# Side-chain swaps in an antibody against a CheY-like protein

The site on this CheY-like chemotaxis protein from Thermonema posed a mixed chemical problem: an antibody Fv had to cover exposed hydrocarbon on a largely helical surface while accommodating a lysine and its polar neighbours. All structures and binding outcomes here were computed, and none was measured.

Target sequence: MSSFPLYCLIDDDEISNLISATIIQKVTNAQVVTFTRASEALEYLQHTERLPDAIFLDINMPEMNGWEFLEALETLPDAIKDMLQIYMLSSSIDIEDQRKAETYKRVKGYIAKPLSPDKMMTTVASS

Starting Fv: VH: DVQLQESGPGLVKPSQSLSLTCTVTGYSIASVNDWNWIRQFPGNELEWMGYIITETRKKYNPSLKSRISITRDTSKNQFFLQLNPVTTEDTATYYCAREDDTYLVLEYWGQGTLVTVSA VL: DIKMTQSPSLMSASPGEKVTMTCSASSSKNLGYWYQQKPRSSPKPWIYLTSNLASGVPARFSGSGSGTSYSLTISSMEAEDAATYYCQQLVVTITTFGAGTKLEIK

Backbone model:
Amino acid sequence: MSSFPLYCLIDDDEISNLISATIIQKVTNAQVVTFTRASEALEYLQHTERLPDAIFLDINMPEMNGWEFLEALETLPDAIKDMLQIYMLSSSIDIEDQRKAETYKRVKGYIAKPLSPDKMMTTVASS
Amino acid sequence: DVQLQESGPGLVKPSQSLSLTCTVTGYSIASVNDWNWIRQFPGNELEWMGYIITETRKKYNPSLKSRISITRDTSKNQFFLQLNPVTTEDTATYYCAREDDTYLVLEYWGQGTLVTVSA
Amino acid sequence: DIKMTQSPSLMSASPGEKVTMTCSASSSKNLGYWYQQKPRSSPKPWIYLTSNLASGVPARFSGSGSGTSYSLTISSMEAEDAATYYCQQLVVTITTFGAGTKLEIK
Repeated sequence: MSSFPLYCLIDDDEISNLISATIIQKVTNAQVVTFTRASEALEYLQHTERLPDAIFLDINMPEMNGWEFLEALETLPDAIKDMLQIYMLSSSIDIEDQRKAETYKRVKGYIAKPLSPDKMMTTVASS
Repeated sequence: DVQLQESGPGLVKPSQSLSLTCTVTGYSIASVNDWNWIRQFPGNELEWMGYIITETRKKYNPSLKSRISITRDTSKNQFFLQLNPVTTEDTATYYCAREDDTYLVLEYWGQGTLVTVSA
Repeated sequence: DIKMTQSPSLMSASPGEKVTMTCSASSSKNLGYWYQQKPRSSPKPWIYLTSNLASGVPARFSGSGSGTSYSLTISSMEAEDAATYYCQQLVVTITTFGAGTKLEIK
């Protein structure tokens, strides 16, 4: 009857991923996949049979940060990258980070941590 | 501020239905929070029974699946537990509780109401 | 299925002793919590998200954990710390409690 939404969370903080996934699953009935390393998420995107309907992306991560992940996305096939919608989900309240996020075509919004049911409902409604 | 209070019969016969009310003051149950029922058995073991957020967003402990129903009445600021049928193994203290919406801890609990299931 | 194993079930400590109690979760993908309960009272939040103290919890308490193992530690036992402590996990949307550790003062 319905395809439940599929969301992807990318954050090196496993607890943050679990909190966000729990909130998403309580208010949207979505399926959620999580990654603690941005490189693993990139590998997933190249091999999955179903792309996520949205990606929630942290900025500050070791090895590959959120900005480097966004740059790496541009090297993927058009069939993949043109389907992706990205929301930054970050503890950073720095206005320069918000402005930098706006320079990325695939970034649809900037959500300050912590995720909450209200913030998630607002994001879904604006689709 | 936020207070939760359980009410209902203290004695129920086996094979009948258990019905409890949680009355909430100082906060609207229409807000997007999990409104929970938890019970504590005579041996002090805690069991989470389920929650309601809205009429279409509920979750029940699988161990109770066909026996449990959680509903709400936002006009009275109350939510309800029904457990049917009951056995003597359902004798417990029943708590209602609100889960925090940020850290997901069961932050506010009622004082609890003892329900004895006995012939 | 989803289980938390809490140990010991009962322990005693003298004032000033270090106390540690443990929980073992059945899943490593979970959020961990601790509750304190005294007789004739409802449980109270004590530790949330593995290591954060709830409001009003004395600094002698700490929480830790990784993977499937969690612990609650009291650096120096006080008489008021005698209570039953429950660990709790949240896996996706399912909540499960440990059987409790009853802590008594010697």

Numbering runs sequentially along each chain. Antibody residues are marked heavy-chain or light-chain, and all others belong to the target. Each step was made on the reference, the best design up to that point.

1. When heavy-chain glutamate 99 to tryptophan, light-chain leucine 31 to glutamine and light-chain valine 92 to methionine were introduced, predicted binding was essentially unchanged, and the starting design remained the reference. The tryptophan lay against Lys26, replacing a salt bridge. The glutamine kept the leucine's contacts with Ile15 and Leu18 but lost Ile19, and the methionine only grazed Gln25. Gains and losses may have cancelled.

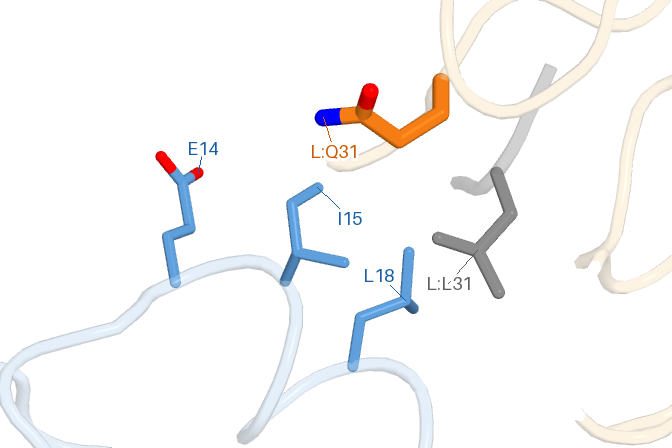
Light-chain leucine 31 to glutamine near Glu14, Ile15 and Leu18, with the old binder overlaid on the new pose; close-ups show old side chains gray, new ones orange and target residues blue. Each close-up shows one of several predicted models, with close polar atoms joined by dashes; only those that persist from model to model count as bonds in the text.

2. The heavy-chain leucine 104 to isoleucine variant was predicted to bind far less tightly than the reference and was dropped. The leucine had rested on Thr22 and Ile23, whereas the variant could not be placed reliably on the target. Isoleucine is equally hydrophobic but branches nearer the backbone, so shape probably mattered here.

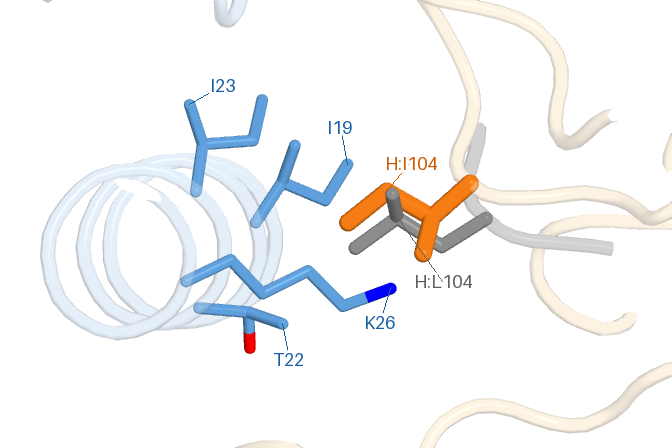
Heavy-chain leucine 104 to isoleucine, with Ile19, Thr22, Ile23 and Lys26.

3. Heavy-chain arginine 57 to alanine raised predicted binding and gave a new reference. The alanine still touched Val27, though the arginine's hydrogen bond to that residue's backbone was gone. Meanwhile heavy-chain Tyr51 gained a hydrogen bond to the Lys26 backbone, heavy-chain Thr54 reached Met121, and light-chain Leu90 met Lys26. Removing the long, charged side chain seemed to let its neighbours settle closer.

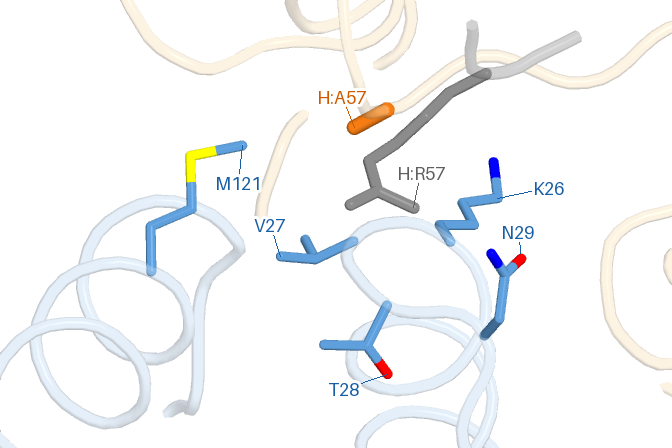
Heavy-chain arginine 57 to alanine, with Lys26, Val27, Thr28, Asn29 and Met121.

4. The outcome of heavy-chain alanine 57 to asparagine was a predicted loss of binding, so the alanine stayed. The asparagine hydrogen-bonded to the backbone of Lys26 and Val27, but the newly won contacts of heavy-chain Tyr51 and Thr54 disappeared. As with arginine, polar bonding from this position apparently cost more than it returned.

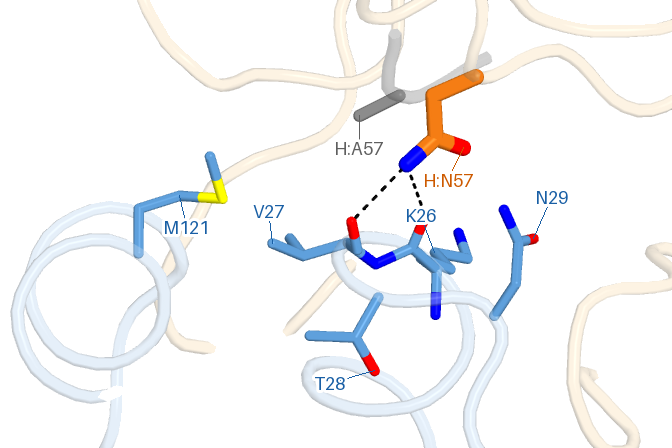
Heavy-chain alanine 57 to asparagine, with Lys26, Val27, Thr28, Asn29 and Met121.

5. With heavy-chain isoleucine 53 to arginine, glutamate 99 to aspartate and leucine 104 to histidine, the antibody was predicted to bind far less tightly, and the set was discarded. The original residues had supplied packing and a salt bridge at Lys26, along with cover for Thr22 and Ile23. No trustworthy model of the new complex emerged. Step 2 made the loss of the leucine a suspect, but the swaps could not be separated.

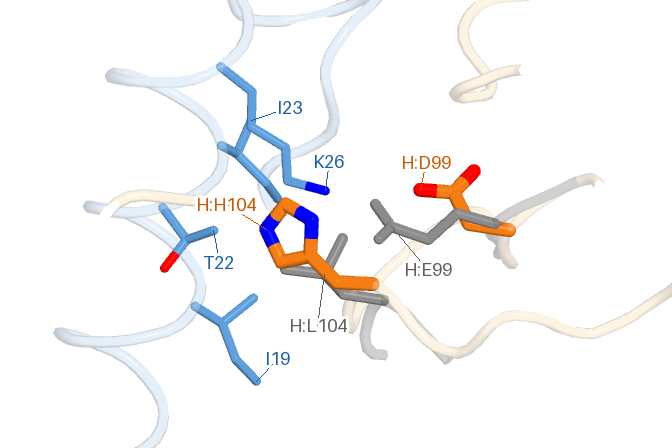
Heavy-chain leucine 104 to histidine and glutamate 99 to aspartate, overlaid on the earlier design's pose, with Ile19, Thr22, Ile23 and Lys26.

6. When heavy-chain valine 32 to alanine and tyrosine 51 to phenylalanine were combined with light-chain valine 92 to isoleucine, modelled binding hardly moved, and the reference stood. The alanine kept Pro117 and Asp118 but fell short of Met121. The phenylalanine stayed against Lys26 without the backbone hydrogen bond, and the isoleucine met Gln25 as the valine had. These modest changes appeared tolerable together.

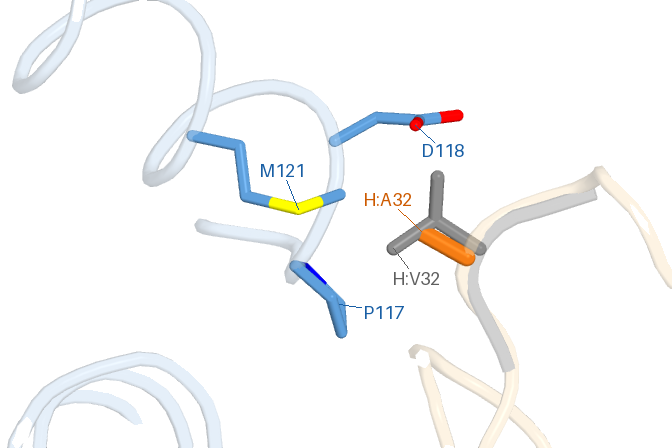
Heavy-chain valine 32 to alanine, with Pro117, Asp118 and Met121.

7. The variant carrying heavy-chain threonine 56 to glutamate, heavy-chain aspartate 100 to histidine and light-chain valine 92 to serine was predicted to bind more tightly and became the reference. The glutamate brushed Asn29, the histidine made no lasting contact, and the serine touched Gln25 more lightly than the valine had. Heavy-chain Thr102 gained Ser116. These small shifts did not clearly explain the gain or single out a swap.

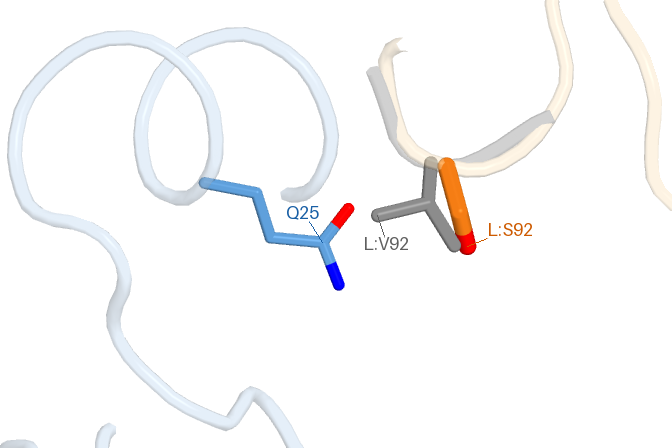
Light-chain valine 92 to serine, with Gln25.

8. Heavy-chain tyrosine 51 to isoleucine lowered predicted binding and was not kept. The isoleucine still touched Lys26 but could not hydrogen-bond to its backbone. Since phenylalanine had been tolerated within step 6, the missing ring was the likelier cause: a flat aromatic face suits the long hydrocarbon stem of a lysine.

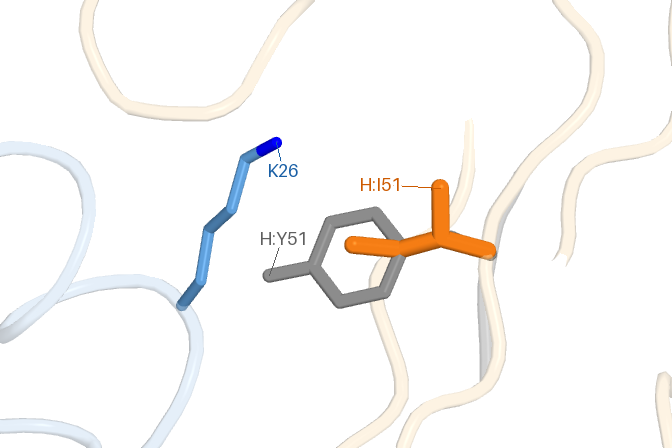
Heavy-chain tyrosine 51 to isoleucine, with Lys26.

9. The outcome of heavy-chain aspartate 101 to glutamate with light-chain threonine 93 to isoleucine was no real change in predicted binding, and neither was retained. The glutamate traded firm contact with Pro117 for glancing contact with Ile23, Ser116 and Pro117. The isoleucine lay against Gln25 and Lys26 as the threonine had, suggesting that the hydroxyl was dispensable. Light-chain Ser92 gained a hydrogen bond to Gln25, with no net benefit.

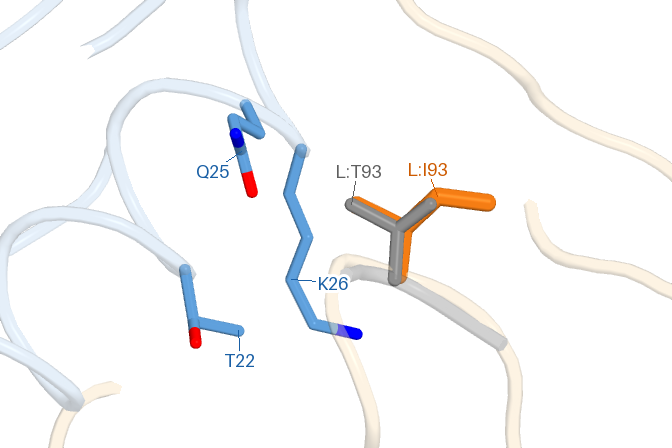
Light-chain threonine 93 to isoleucine, with Thr22, Gln25 and Lys26.

10. With heavy-chain valine 32 to arginine, heavy-chain alanine 57 to valine and light-chain leucine 49 to isoleucine, the antibody appeared in the model to bind about as tightly, so the reference held. The arginine preserved the old contacts and added a salt bridge to Asp118, and the new valine still met Val27. However, the isoleucine only skimmed Ile15 and Ile19, and heavy-chain Ile53 lost Lys26 and Val27. Poorer packing may have offset the new charge pair.

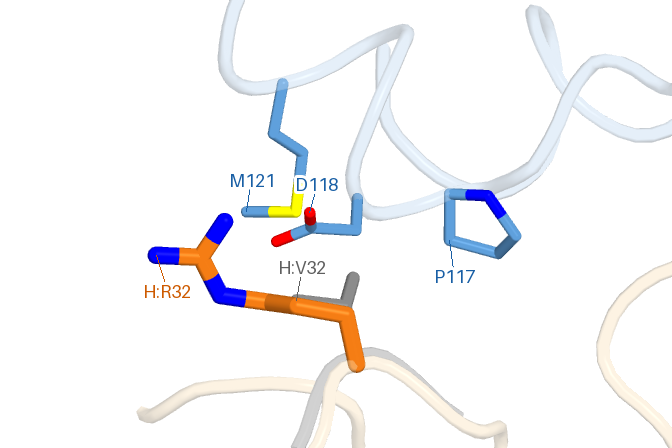
Heavy-chain valine 32 to arginine, with Pro117, Asp118 and Met121.

11. When heavy-chain tyrosine 51 to phenylalanine was introduced alone, predicted binding stayed level, and the tyrosine was retained. The ring remained against Lys26 while the backbone hydrogen bond vanished. Set beside step 8, this argued that the ring mattered more than the hydroxyl.

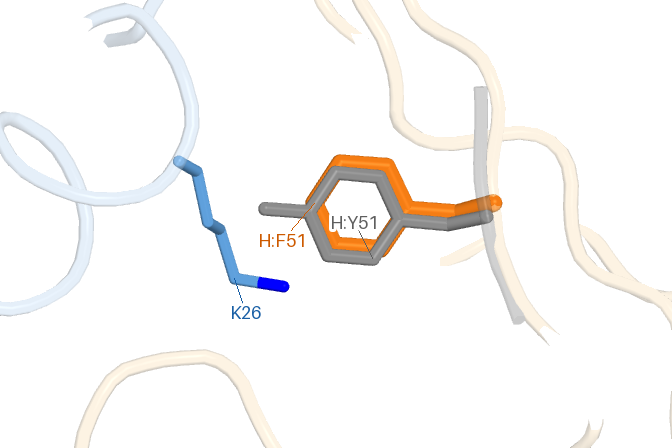
Heavy-chain tyrosine 51 to phenylalanine, with Lys26.

12. The variant with heavy-chain lysine 59 to glycine and light-chain glycine 32 to isoleucine was predicted to bind more tightly and took over as the reference. The lysine's hydrogen bonds to Asn29 and the Gln25 backbone were lost, and neither new residue touched the target steadily. Heavy-chain Leu104 gained Ile19 and light-chain Leu31 gained Ile15, while some contacts with Lys26, Val27 and Pro117 lapsed. The pair may have acted indirectly, seating the antibody better on the hydrophobic patch.

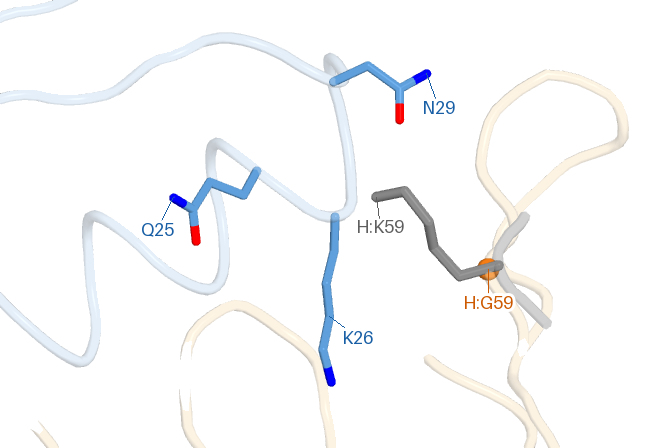
Heavy-chain lysine 59 to glycine, with Gln25, Lys26 and Asn29.

13. Heavy-chain aspartate 34 to alanine and leucine 106 to phenylalanine, together with light-chain threonine 93 to isoleucine, left predicted binding flat and were not adopted. The alanine gave up a salt bridge to Lys26, the phenylalanine stayed clear of the target, and the isoleucine again met Gln25 and Lys26. Heavy-chain Glu99 remained, perhaps enough to balance the lysine's charge.

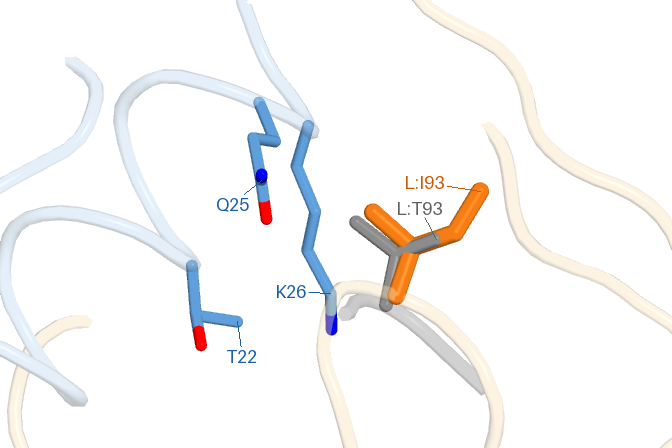
Light-chain threonine 93 to isoleucine, with Thr22, Gln25 and Lys26.

14. The outcome of heavy-chain isoleucine 53 to tyrosine with heavy-chain threonine 102 to isoleucine was a predicted loss of binding, and both were rejected. The tyrosine lay against Val27 and Pro117 instead of Lys26, while heavy-chain Val32 lost Pro117 and Met121. The new isoleucine kept Pro114 but lost Ser116. The bulky ring may have crowded its neighbour, though either swap could have been responsible.

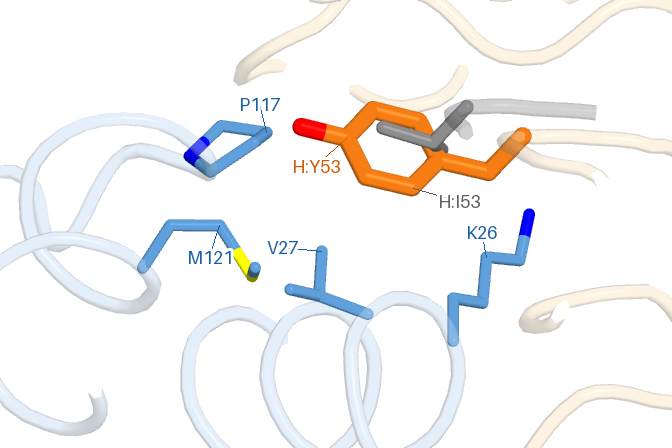
Heavy-chain isoleucine 53 to tyrosine, with Lys26, Val27, Pro117 and Met121.

The best design came from step 12. It carried heavy-chain Glu56, Ala57, Gly59 and His100 with light-chain Ile32 and Ser92. Its interface was modelled with confidence, and its predicted binding was far better than at the start.

Final Fv: VH: DVQLQESGPGLVKPSQSLSLTCTVTGYSIASVNDWNWIRQFPGNELEWMGYIITEEAKGYNPSLKSRISITRDTSKNQFFLQLNPVTTEDTATYYCAREHDTYLVLEYWGQGTLVTVSA VL: DIKMTQSPSLMSASPGEKVTMTCSASSSKNLIYWYQQKPRSSPKPWIYLTSNLASGVPARFSGSGSGTSYSLTISSMEAEDAATYYCQQLVSTITTFGAGTKLEIK

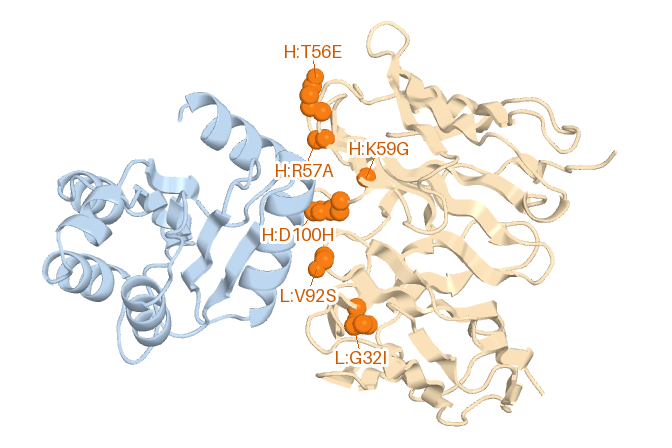
The whole final complex, with the target pale blue, the antibody pale orange and side chains that differ from the start as orange spheres.

Overall, the predictions favored well-fitted hydrophobic contact over added polar bonds. Ile15, Leu18, Ile19, Thr22 and Ile23 were covered by leucines: light-chain 31, 49 and 90 and, most clearly important, heavy-chain 104. Lys26 was best served by an aromatic ring at heavy-chain 51, with heavy-chain Ile53 and light-chain Thr93 alongside. Heavy-chain Asp34 and Glu99 paired with its charge; each was replaced without net loss amid other swaps, but never both at once. Val27 suited a small nonpolar residue at heavy-chain 57, while heavy-chain Val32, Thr54 and Thr102 covered the stretch from Pro114 to Met121. The predictions argued against replacing heavy-chain Leu104, even with its isomer, losing the ring at heavy-chain 51, or placing arginine or asparagine at heavy-chain 57, and less certainly against bulky residues at heavy-chain 53.